Reading an antibody interface on a bacterial cyclophilin-like domain

The target is a bacterial cyclophilin-like domain-containing protein, or possibly one domain of it. Its binding site combines short stretches of strand with neighboring loops, and the binder is an antibody Fv made of VH and VL chains. Every structure and every statement about binding here comes from computation, and none from experiment.

Target sequence: MKLRLEVGNSRITASVIDSGTARDFLSLLPLQLRMGDLHRREKCAHLPRPLSESGTLTKNYEVGDLAYRLPEGDIAVFYRHDGQTVPTGLITIAKANSHLKALSAEGPVDVTIDLAK

Starting design: VH: QVQLVESGGGVVRPGRSLRLSCAASGFTFSDYKMNWVRQAPGKGLEWVAYIAQGGKHGYYRDSVKGRFTISRDDSKNTLYLQMNSLRTEDTAVYYCARGLYDEEIKSWRTRAMDVWGLGTTVTVSS VL: DIVMTQSPLSLSVTPGEPASISCRSSQSLLYFDGNYYLDWYLQKPGHSPQLLIYLASKRLSGVPDRFSGSGSGTEYTLKISRVEAEDVGVYYCMQGLGIPRTFGQGTKLEIK

The predicted pose of the binder on its target:
């Protein structure tokens, strides 16, 4: 199963990692989010509700990860690796492998997330 | 009436354990983030631990990590704090506190605590 | 840990006069969402704490409008436009940005 993230004229495709958390995220789609920058490595937004925390907890991320950030329950897309971990934890929902440059702009970006058909 | 009632405090010797309970009523407990905050005699407020809605993971101040466990049972509308290996510096009134939901902006992101219990006293002494 | 420093630590105010309490954080409390995660609490003598202000400037429903919060970055202020006898107690700021959450030392407000 795949997601699409639309950022301006760019489309990013991500492959879903099946979990209870991922299925709960999919139940929110489509989403229109204004994603703010965090640490010059990720774009984040609040979700309308918390998700199930049944997915695999990790402190690590890769460029292209779409992840649920603990403990506050935000959604993040990582576009750069800064050599740090996320100590409070992440649950990876999907992995993108191309065209993350659209997310590296300074300041907030508008992102539409939906299922890829 | 929205209400939080703590229990389980007492006087114990160092190294012992206590389990605090916080009974919630008047609101949908499972929808809210929950906290423990303590206050040593004559001192200020100190945040201890936090657990999110439906959360399996607690978050703690460093001085209690590995000794204290926050948990919740949504079917019983009850928050817990298991306190192991108690030390004299853990002596305090322990408050249960509910995370605020901002109804104007429909947001859980406030991190503020809008409803507090009356507290339960824990005394750790030789 | 984010350190919160309040000033003054004690304040005596004539009823009807204004009061101002400052809170400074060791780092900015700004988050990616544009909010400043700073709250103000009052603990009246013999009572549990009660929330007054959250997100730096938002007044909780039911809190009198003589209470107002302001600030950004690392500096925040709670103002009481006209102090009343019921405002006596200890005021705490708290940051909600980091784990652990941390409080200032408290400011004791008295009526002179």
């Amino acid at each position: 199963m795949k997601l699409r993230l639309e950022v301006g004229n760019s489309r990013i495709t991500a492959s879903v990692i099946d979990s209870g958390t991922a299925r709960d995220f999919l139940s929110l789609l489509p989403l229109q989010l204004r994603m703010g920058d965090l640490h010059r490595r990720e774009k984040c937004a609040h979700l309308p509700r918390p998700l199930s925390e049944s997915g695999t907890l990790t402190k690590n991320y890769e460029v292209g990860d779409l992840a649920y950030r603990l403990p506050e329950g935000d959604i993040a897309v990582f576009y750069r690796h800064d050599g740090q971990t996320v100590p409070t934890g992440l649950i990876t929902i999907a992995k993108a492998n191309s065209h993350l440059k659209a997310l590296s702009a300074e300041g907030p970006v508008d992102v539409t997330i939906d299922l890829a058909k | 009436q929205v209400q939080l009632v703590e229990s389980g405090g007492g006087v114990v010797r160092p190294g012992r354990s206590l389990r605090l309970s916080c009974a919630a009523s008047g609101f949908t407990f499972s929808d809210y983030k929950m906290n423990w905050v303590r206050q040593a005699p004559g001192k200020g407020l100190e945040w201890v631990a936090y657990i999110a809605q439906g959360g399996k993971h607690g978050y703690y101040r460093d001085s209690v990590k590995g000794r204290f466990t926050i948990s919740r049972d949504d079917s019983k509308n009850t928050l817990y704090l298991q306190m192991n290996s108690l030390r004299t510096e853990d002596t305090a009134v322990y408050y249960c506190a509910r995370g605020l939901y901002d109804e104007e902006i429909k947001s859980w992101r406030t991190r503020a605590m809008d409803v507090w219990g009356l507290g339960t006293t824990v005394t750790v002494s030789s | 840990d984010i350190v919160m420093t309040q000033s003054p630590l004690s304040l005596s105010v004539t009823p009807g006069e204004p009061a101002s309490i400052s809170c400074r954080s060791s780092q900015s409390l700004l988050y990616f969402d544009g909010n400043y995660y700073l709250d103000w609490y009052l603990q009246k003598p013999g009572h549990s704490p009660q929330l007054l202000i959250y997100l730096a400037s938002k007044r909780l429903s039911g809190v009198p409008d003589r209470f107002s919060g302001s600030g950004s970055g690392t500096e925040y202020t709670l103002k009481i436009s006209r102090v009343e006898a019921e405002d006596v107690g200890v005021y705490y700021c708290m940051q909600g940005l980091g784990i652990p959450r941390t409080f200032g030392q408290g400011t004791k407000l008295e009526i002179k």

Residues are numbered sequentially along each chain, without an antibody numbering scheme. In the starting model, target Glu72 forms salt bridges with VH Lys33, VH Arg111 and VL Arg101. Next to it, target Pro71 rests against VH Tyr50, VH Tyr59 and VL Ile99, while target His46 meets VH Arg109, VL Phe32 and VL Asp33. Each step mutates the best design so far, the incumbent, and is compared with it.

What happens on changing VL Ile99 to Phe, in CDR-L3? Computed binding goes up sharply, and this variant becomes the incumbent. Both side chains lie against target Pro71, but a flat aromatic face probably suits the proline ring better than a branched chain does. Meanwhile VH Tyr50 shifts its hydrogen bond from the target's Pro71 backbone to Glu72, and VH Arg109 loses its hydrogen bond to target His46.

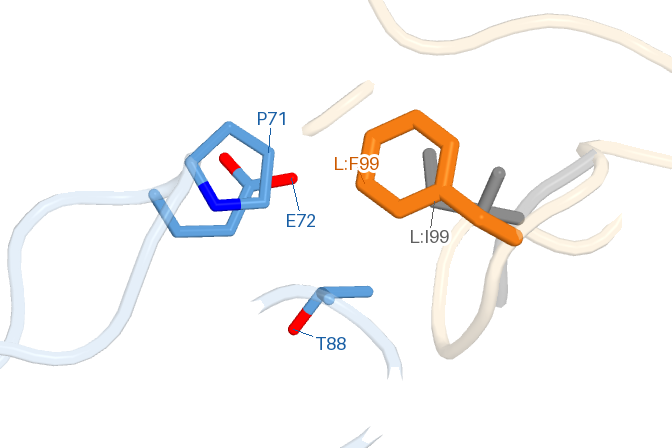
VL Ile99 to Phe, with the old side chain gray, the new one orange, and target Pro71, Glu72 and Thr88 blue. Dashes in these pictures mark polar contacts in a single prediction; the discussion ignores those that don't recur across predictions.

What about VL Phe99 to Asn at the same position? The variant is predicted to bind much more weakly, so Phe stays. The small amide touches target Thr88 instead of Pro71, and CDR-H2 loses contacts with target Pro50, Glu53 and the Thr88 backbone. This suggests that covering the proline matters.

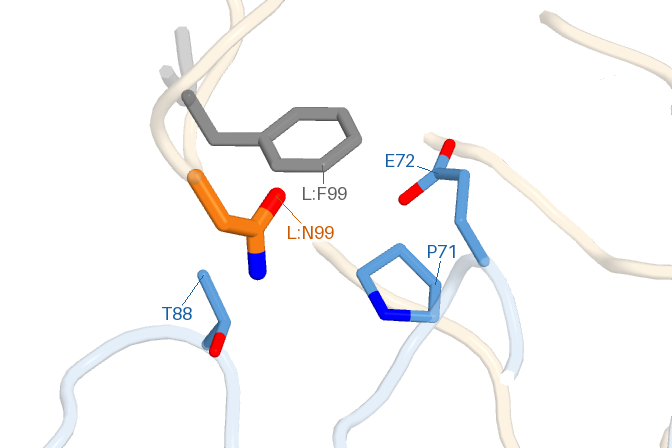
VL Phe99 to Asn, beside target Pro71, Glu72 and Thr88.

How does VH Tyr50 to Arg, in CDR-H2, fare? It is computed to be strongly unfavorable and is dropped. Tyrosine both covers target Pro71 and hydrogen-bonds to Glu72. Arginine offers a salt bridge to that glutamate but leaves the proline, and the same CDR-H2 contacts disappear as in the previous step. Another positive charge apparently cannot replace the ring.

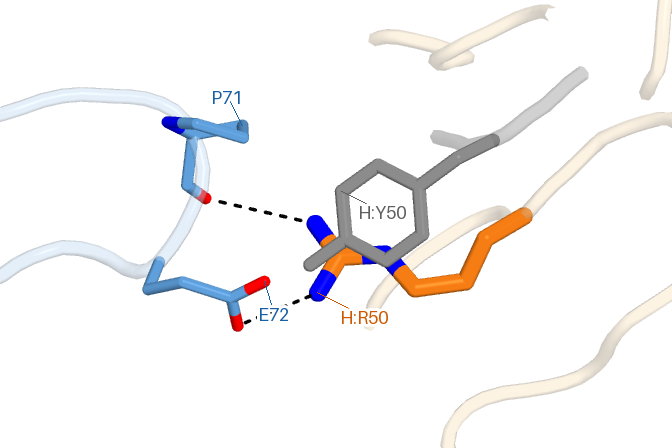
VH Tyr50 to Arg, beside target Pro71 and Glu72.

What follows from pairing VH Arg109 to Asn, in CDR-H3, with VL Phe99 to Tyr? Computed binding goes up, and both mutations are carried forward. Asn109 keeps the packing against target His46 and adds a hydrogen bond to it. Tyr99 keeps a ring on target Pro71 while its hydroxyl reaches Glu72. The gain comes although VL Tyr31 loses a hydrogen bond to target Asp74 and VL Phe32 loses touch with target Leu38. Neither mutation can be credited alone.

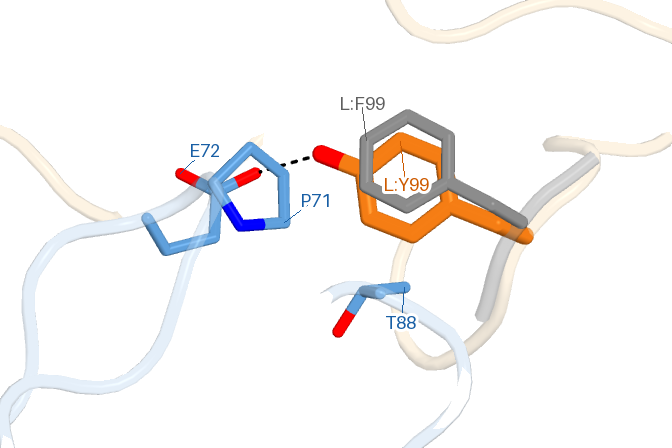
VL Phe99 to Tyr, with target Pro71, Glu72 and Thr88.

Does VL Tyr37 to Leu, in CDR-L1, make a difference? Computed binding goes down, and the incumbent stands. The tyrosine only grazes target His46, and leucine makes no lasting target contact, while VL Tyr31 regains its bond to target Asp74. These contacts do not explain the loss, though the ring may help support its own loop.

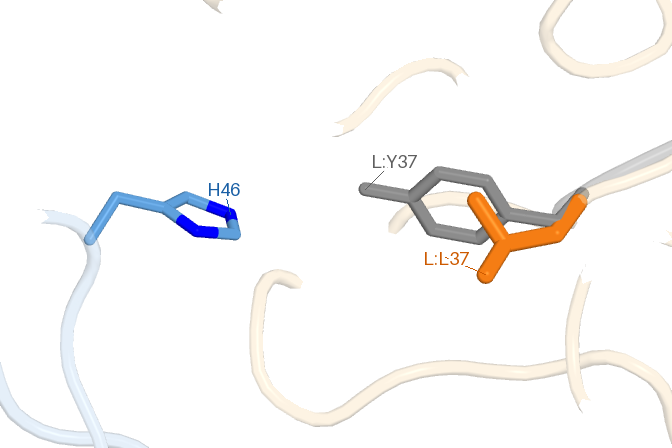
VL Tyr37 to Leu, near target His46.

What is the effect of VH Asn109 to Val? Computed binding is essentially unchanged, and Asn is retained. Valine still sits against target His46 but cannot hydrogen-bond through its side chain, and VL Phe32 regains contact with target Leu38. The hydrogen bond therefore seems dispensable, or easily offset.

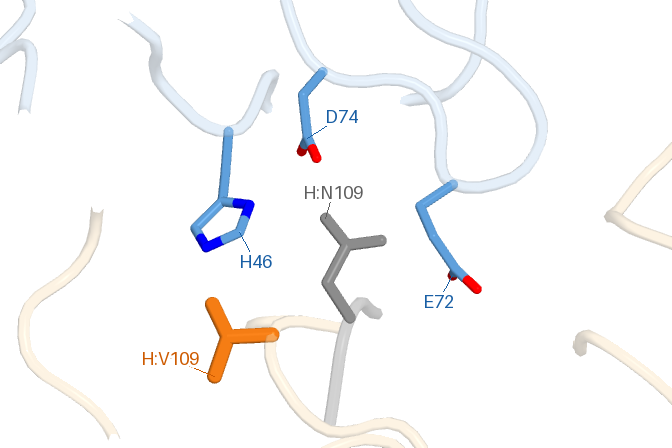
VH Asn109 to Val, with target His46, Glu72 and Asp74.

And VH Ala52 to Val, in CDR-H2? This variant is predicted to bind more weakly and is set aside. Alanine scarcely reaches target Pro71, whereas valine presses against it, and VH Tyr50 gains packing with target Glu72. Added contact does not account for a decline, but a branched side chain might crowd an already well-covered proline.

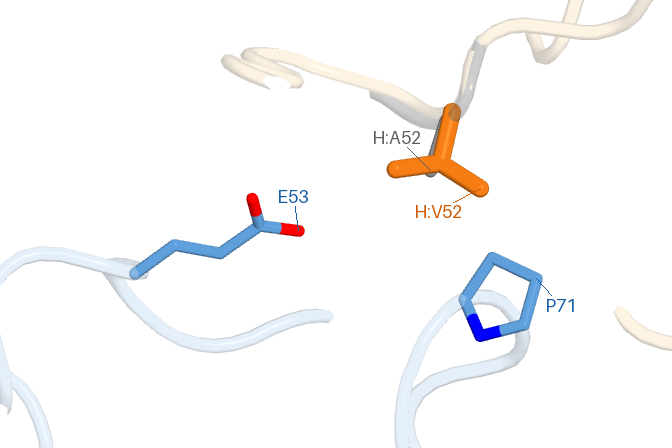
VH Ala52 to Val, near target Glu53 and Pro71.

What if VH Tyr59 to Ile, in CDR-H2, accompanies VL Phe32 to Ile, in CDR-L1? Computed binding goes down steeply, and neither is kept. In the incumbent, Tyr59 lies against target Pro71 and Thr88 and hydrogen-bonds to the Thr88 backbone, while Phe32 spans target Gly36, Cys44, Ala45, His46 and Asp74. The variant cannot be placed reliably on the target, so its contacts are unknown. Losing either ring, or both, could be responsible.

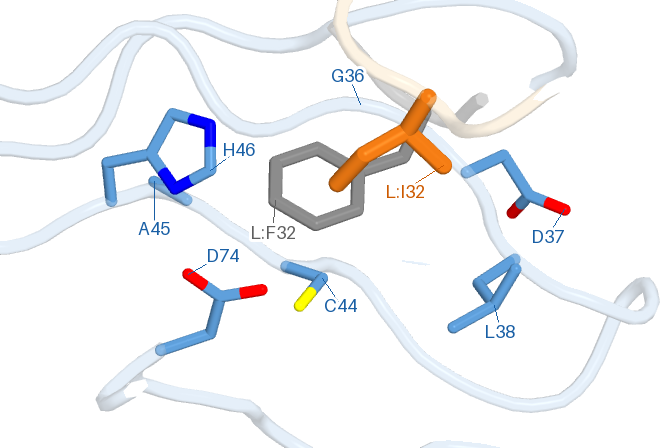
VL Phe32 to Ile, with target Gly36, Cys44, Ala45, His46 and Asp74.

How do VH Tyr59 to Ser and VH Asn109 to Lys fare together? The pair is computed to be highly unfavorable, leaving the incumbent in place. Serine hardly reaches target Pro71 and gives up Thr88, and lysine touches target His46 without the hydrogen bond. VH Lys56 also loses its backbone bond to target Glu53, though contacts with target Leu70 and Glu72 appear elsewhere. The missing ring is a plausible cause, but the lysine may contribute.

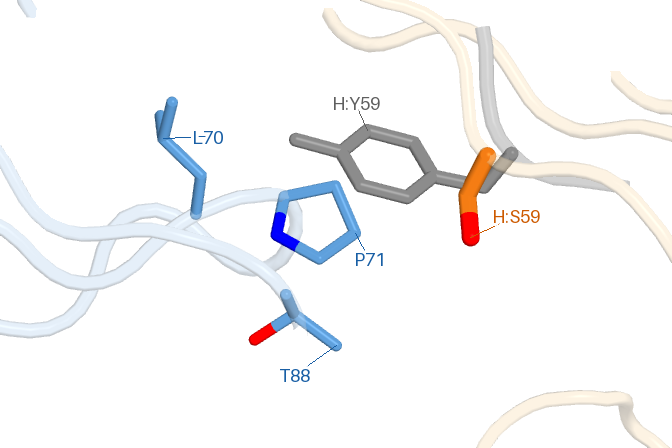
VH Tyr59 to Ser, beside target Leu70, Pro71 and Thr88.

What does VH Gly55 to His do in CDR-H2? Computed binding goes down, so glycine remains. Glycine only brushes target Glu53, while histidine packs against it and forms a hydrogen bond. However, neighboring VH Lys56 loses its backbone bond to that glutamate. Glycine may allow a loop shape that is worth more than the new side-chain contact.

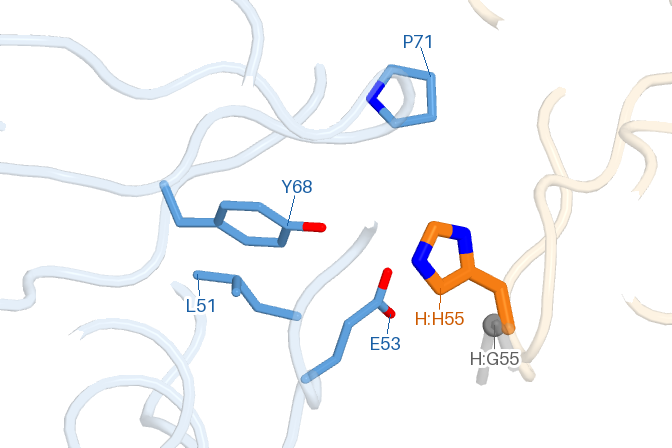
VH Gly55 to His, with target Leu51, Glu53, Tyr68 and Pro71.

What comes of VL Gly98 to Pro together with VL Tyr99 to Phe, both in CDR-L3? Predicted binding stays about level, and the incumbent is kept. Neither residue at 98 holds a stable target contact. Phe99 covers target Pro71 without bonding to Glu72, while VH Lys33 and VH Tyr50 gain hydrogen bonds to the backbone of that target loop. The ring seems more important than its hydroxyl, although the paired mutation could mask a difference.

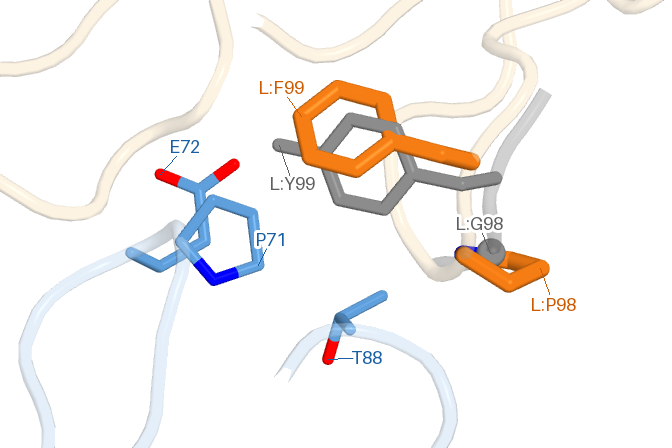
VL Gly98 to Pro and Tyr99 to Phe, near target Pro71, Glu72 and Thr88.

Where does VH Asn109 to Ser lead? Computed binding holds roughly steady, and Asn again stays. Serine preserves both the packing and the hydrogen bond with target His46, and VH Lys33 gains a bond to the target's Glu72 backbone. Taken with valine, this suggests that several compact side chains serve here.

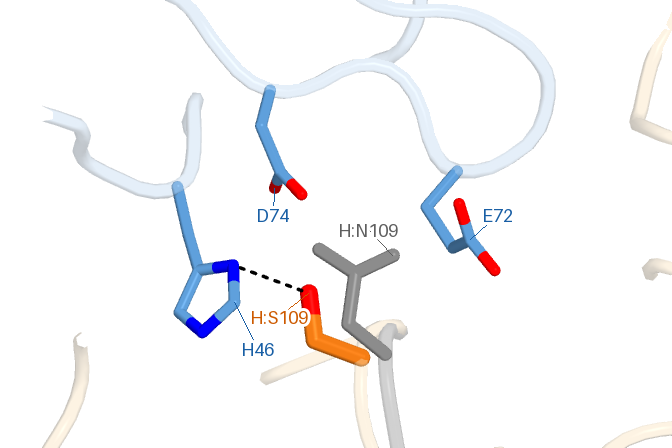
VH Asn109 to Ser, beside target His46, Glu72 and Asp74.

How about VL Phe32 to Leu with VL Arg101 to Lys, in CDR-L3? The variant is predicted to bind far more weakly and is discarded. No dependable bound arrangement emerges, so its contacts cannot be read. Leucine stays hydrophobic and lysine stays positive, but they may not reproduce the broad packing of Phe32 or the geometry of the Arg101 salt bridge to target Glu72. Their effects cannot be separated.

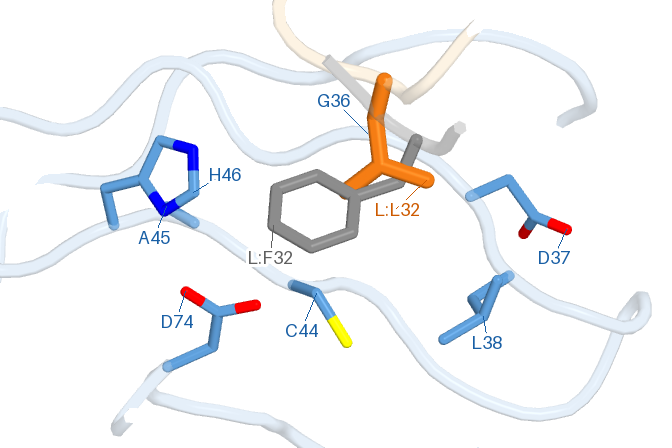
VL Phe32 to Leu, with target Gly36, Cys44, Ala45, His46 and Asp74.

What happens with VL Phe32 to Val plus VL Tyr99 to Lys? Computed binding goes down a long way, and the incumbent holds. Again the model settles on no trustworthy complex. The mutations remove the rings that cover the target's His46 patch and Pro71, so either or both may be to blame.

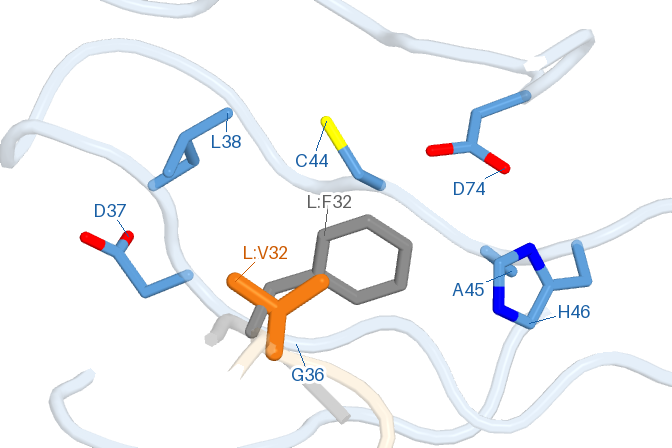
VL Phe32 to Val, near target Gly36, Cys44, Ala45, His46 and Asp74.

What does VH His57 to Tyr, in CDR-H2, bring? It is computed to be favorable and joins the incumbent. Tyrosine keeps the histidine's contacts with target Glu53 and Leu57 and extends to Leu70, while VH Lys56 gains packing against target Glu53. The larger ring probably covers these leucines more fully.

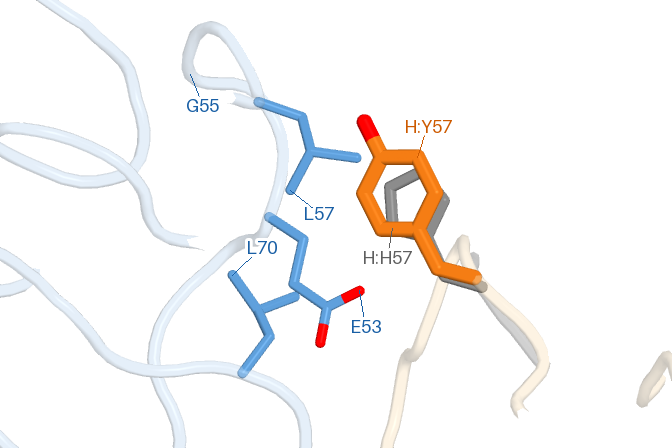
VH His57 to Tyr, with target Glu53, Gly55, Leu57 and Leu70.

How does VL Phe32 to Asn fare on its own? Computed binding goes down sharply, so Phe is kept. Asparagine touches target Gly36 and Asp37 and hydrogen-bonds to their backbones, but abandons Cys44, Ala45, His46 and Asp74. Even with VL Tyr31 bonding to target Asp74 again, polar contacts appear a poor substitute for broad aromatic packing.

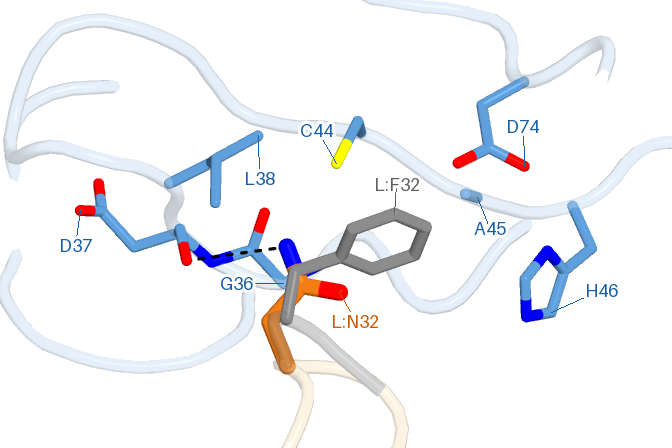
VL Phe32 to Asn, with target Gly36, Asp37, Cys44, Ala45, His46 and Asp74.

The best design overall carries VH His57 to Tyr, VH Arg109 to Asn and VL Ile99 to Tyr. It is predicted to bind much more tightly than the start, and its interface is modelled with confidence.

Final design: VH: QVQLVESGGGVVRPGRSLRLSCAASGFTFSDYKMNWVRQAPGKGLEWVAYIAQGGKYGYYRDSVKGRFTISRDDSKNTLYLQMNSLRTEDTAVYYCARGLYDEEIKSWNTRAMDVWGLGTTVTVSS VL: DIVMTQSPLSLSVTPGEPASISCRSSQSLLYFDGNYYLDWYLQKPGHSPQLLIYLASKRLSGVPDRFSGSGSGTEYTLKISRVEAEDVGVYYCMQGLGYPRTFGQGTKLEIK

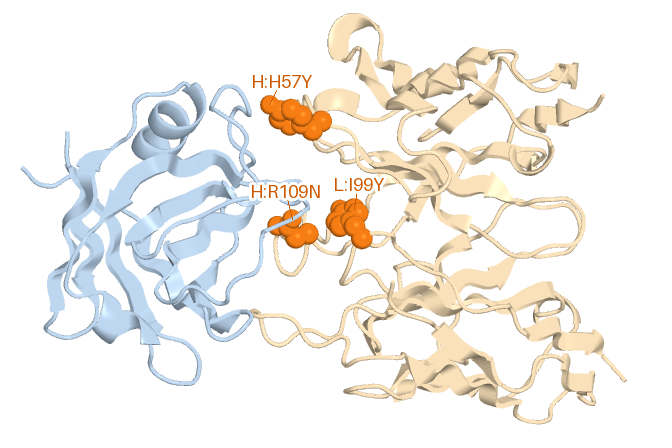
The whole final complex, with the target pale blue, the binder pale orange, and side chains that differ from the start as orange spheres.

On this target, the predictions favor aromatic coverage above all. Target Pro71 is best served by tyrosines at VH 50 and VH 59 and by Tyr or Phe at VL 99. Tyr at VH 57 covers target Leu57 and Leu70, and Phe at VL 32 covers the patch around target His46. VH Arg111 and VL Arg101 keep salt bridges to target Glu72, though neither is tested alone, and VH 59 is likewise changed only in pairs. At VH 109, compact Asn, Ser and Val do about equally well.

The predictions also favor keeping VH Ala52 and VH Gly55 small and retaining VL Tyr37, even though all three hardly touch the target. They argue against trading an interface ring for a smaller or charged side chain, even when the replacement offers a new hydrogen bond or salt bridge.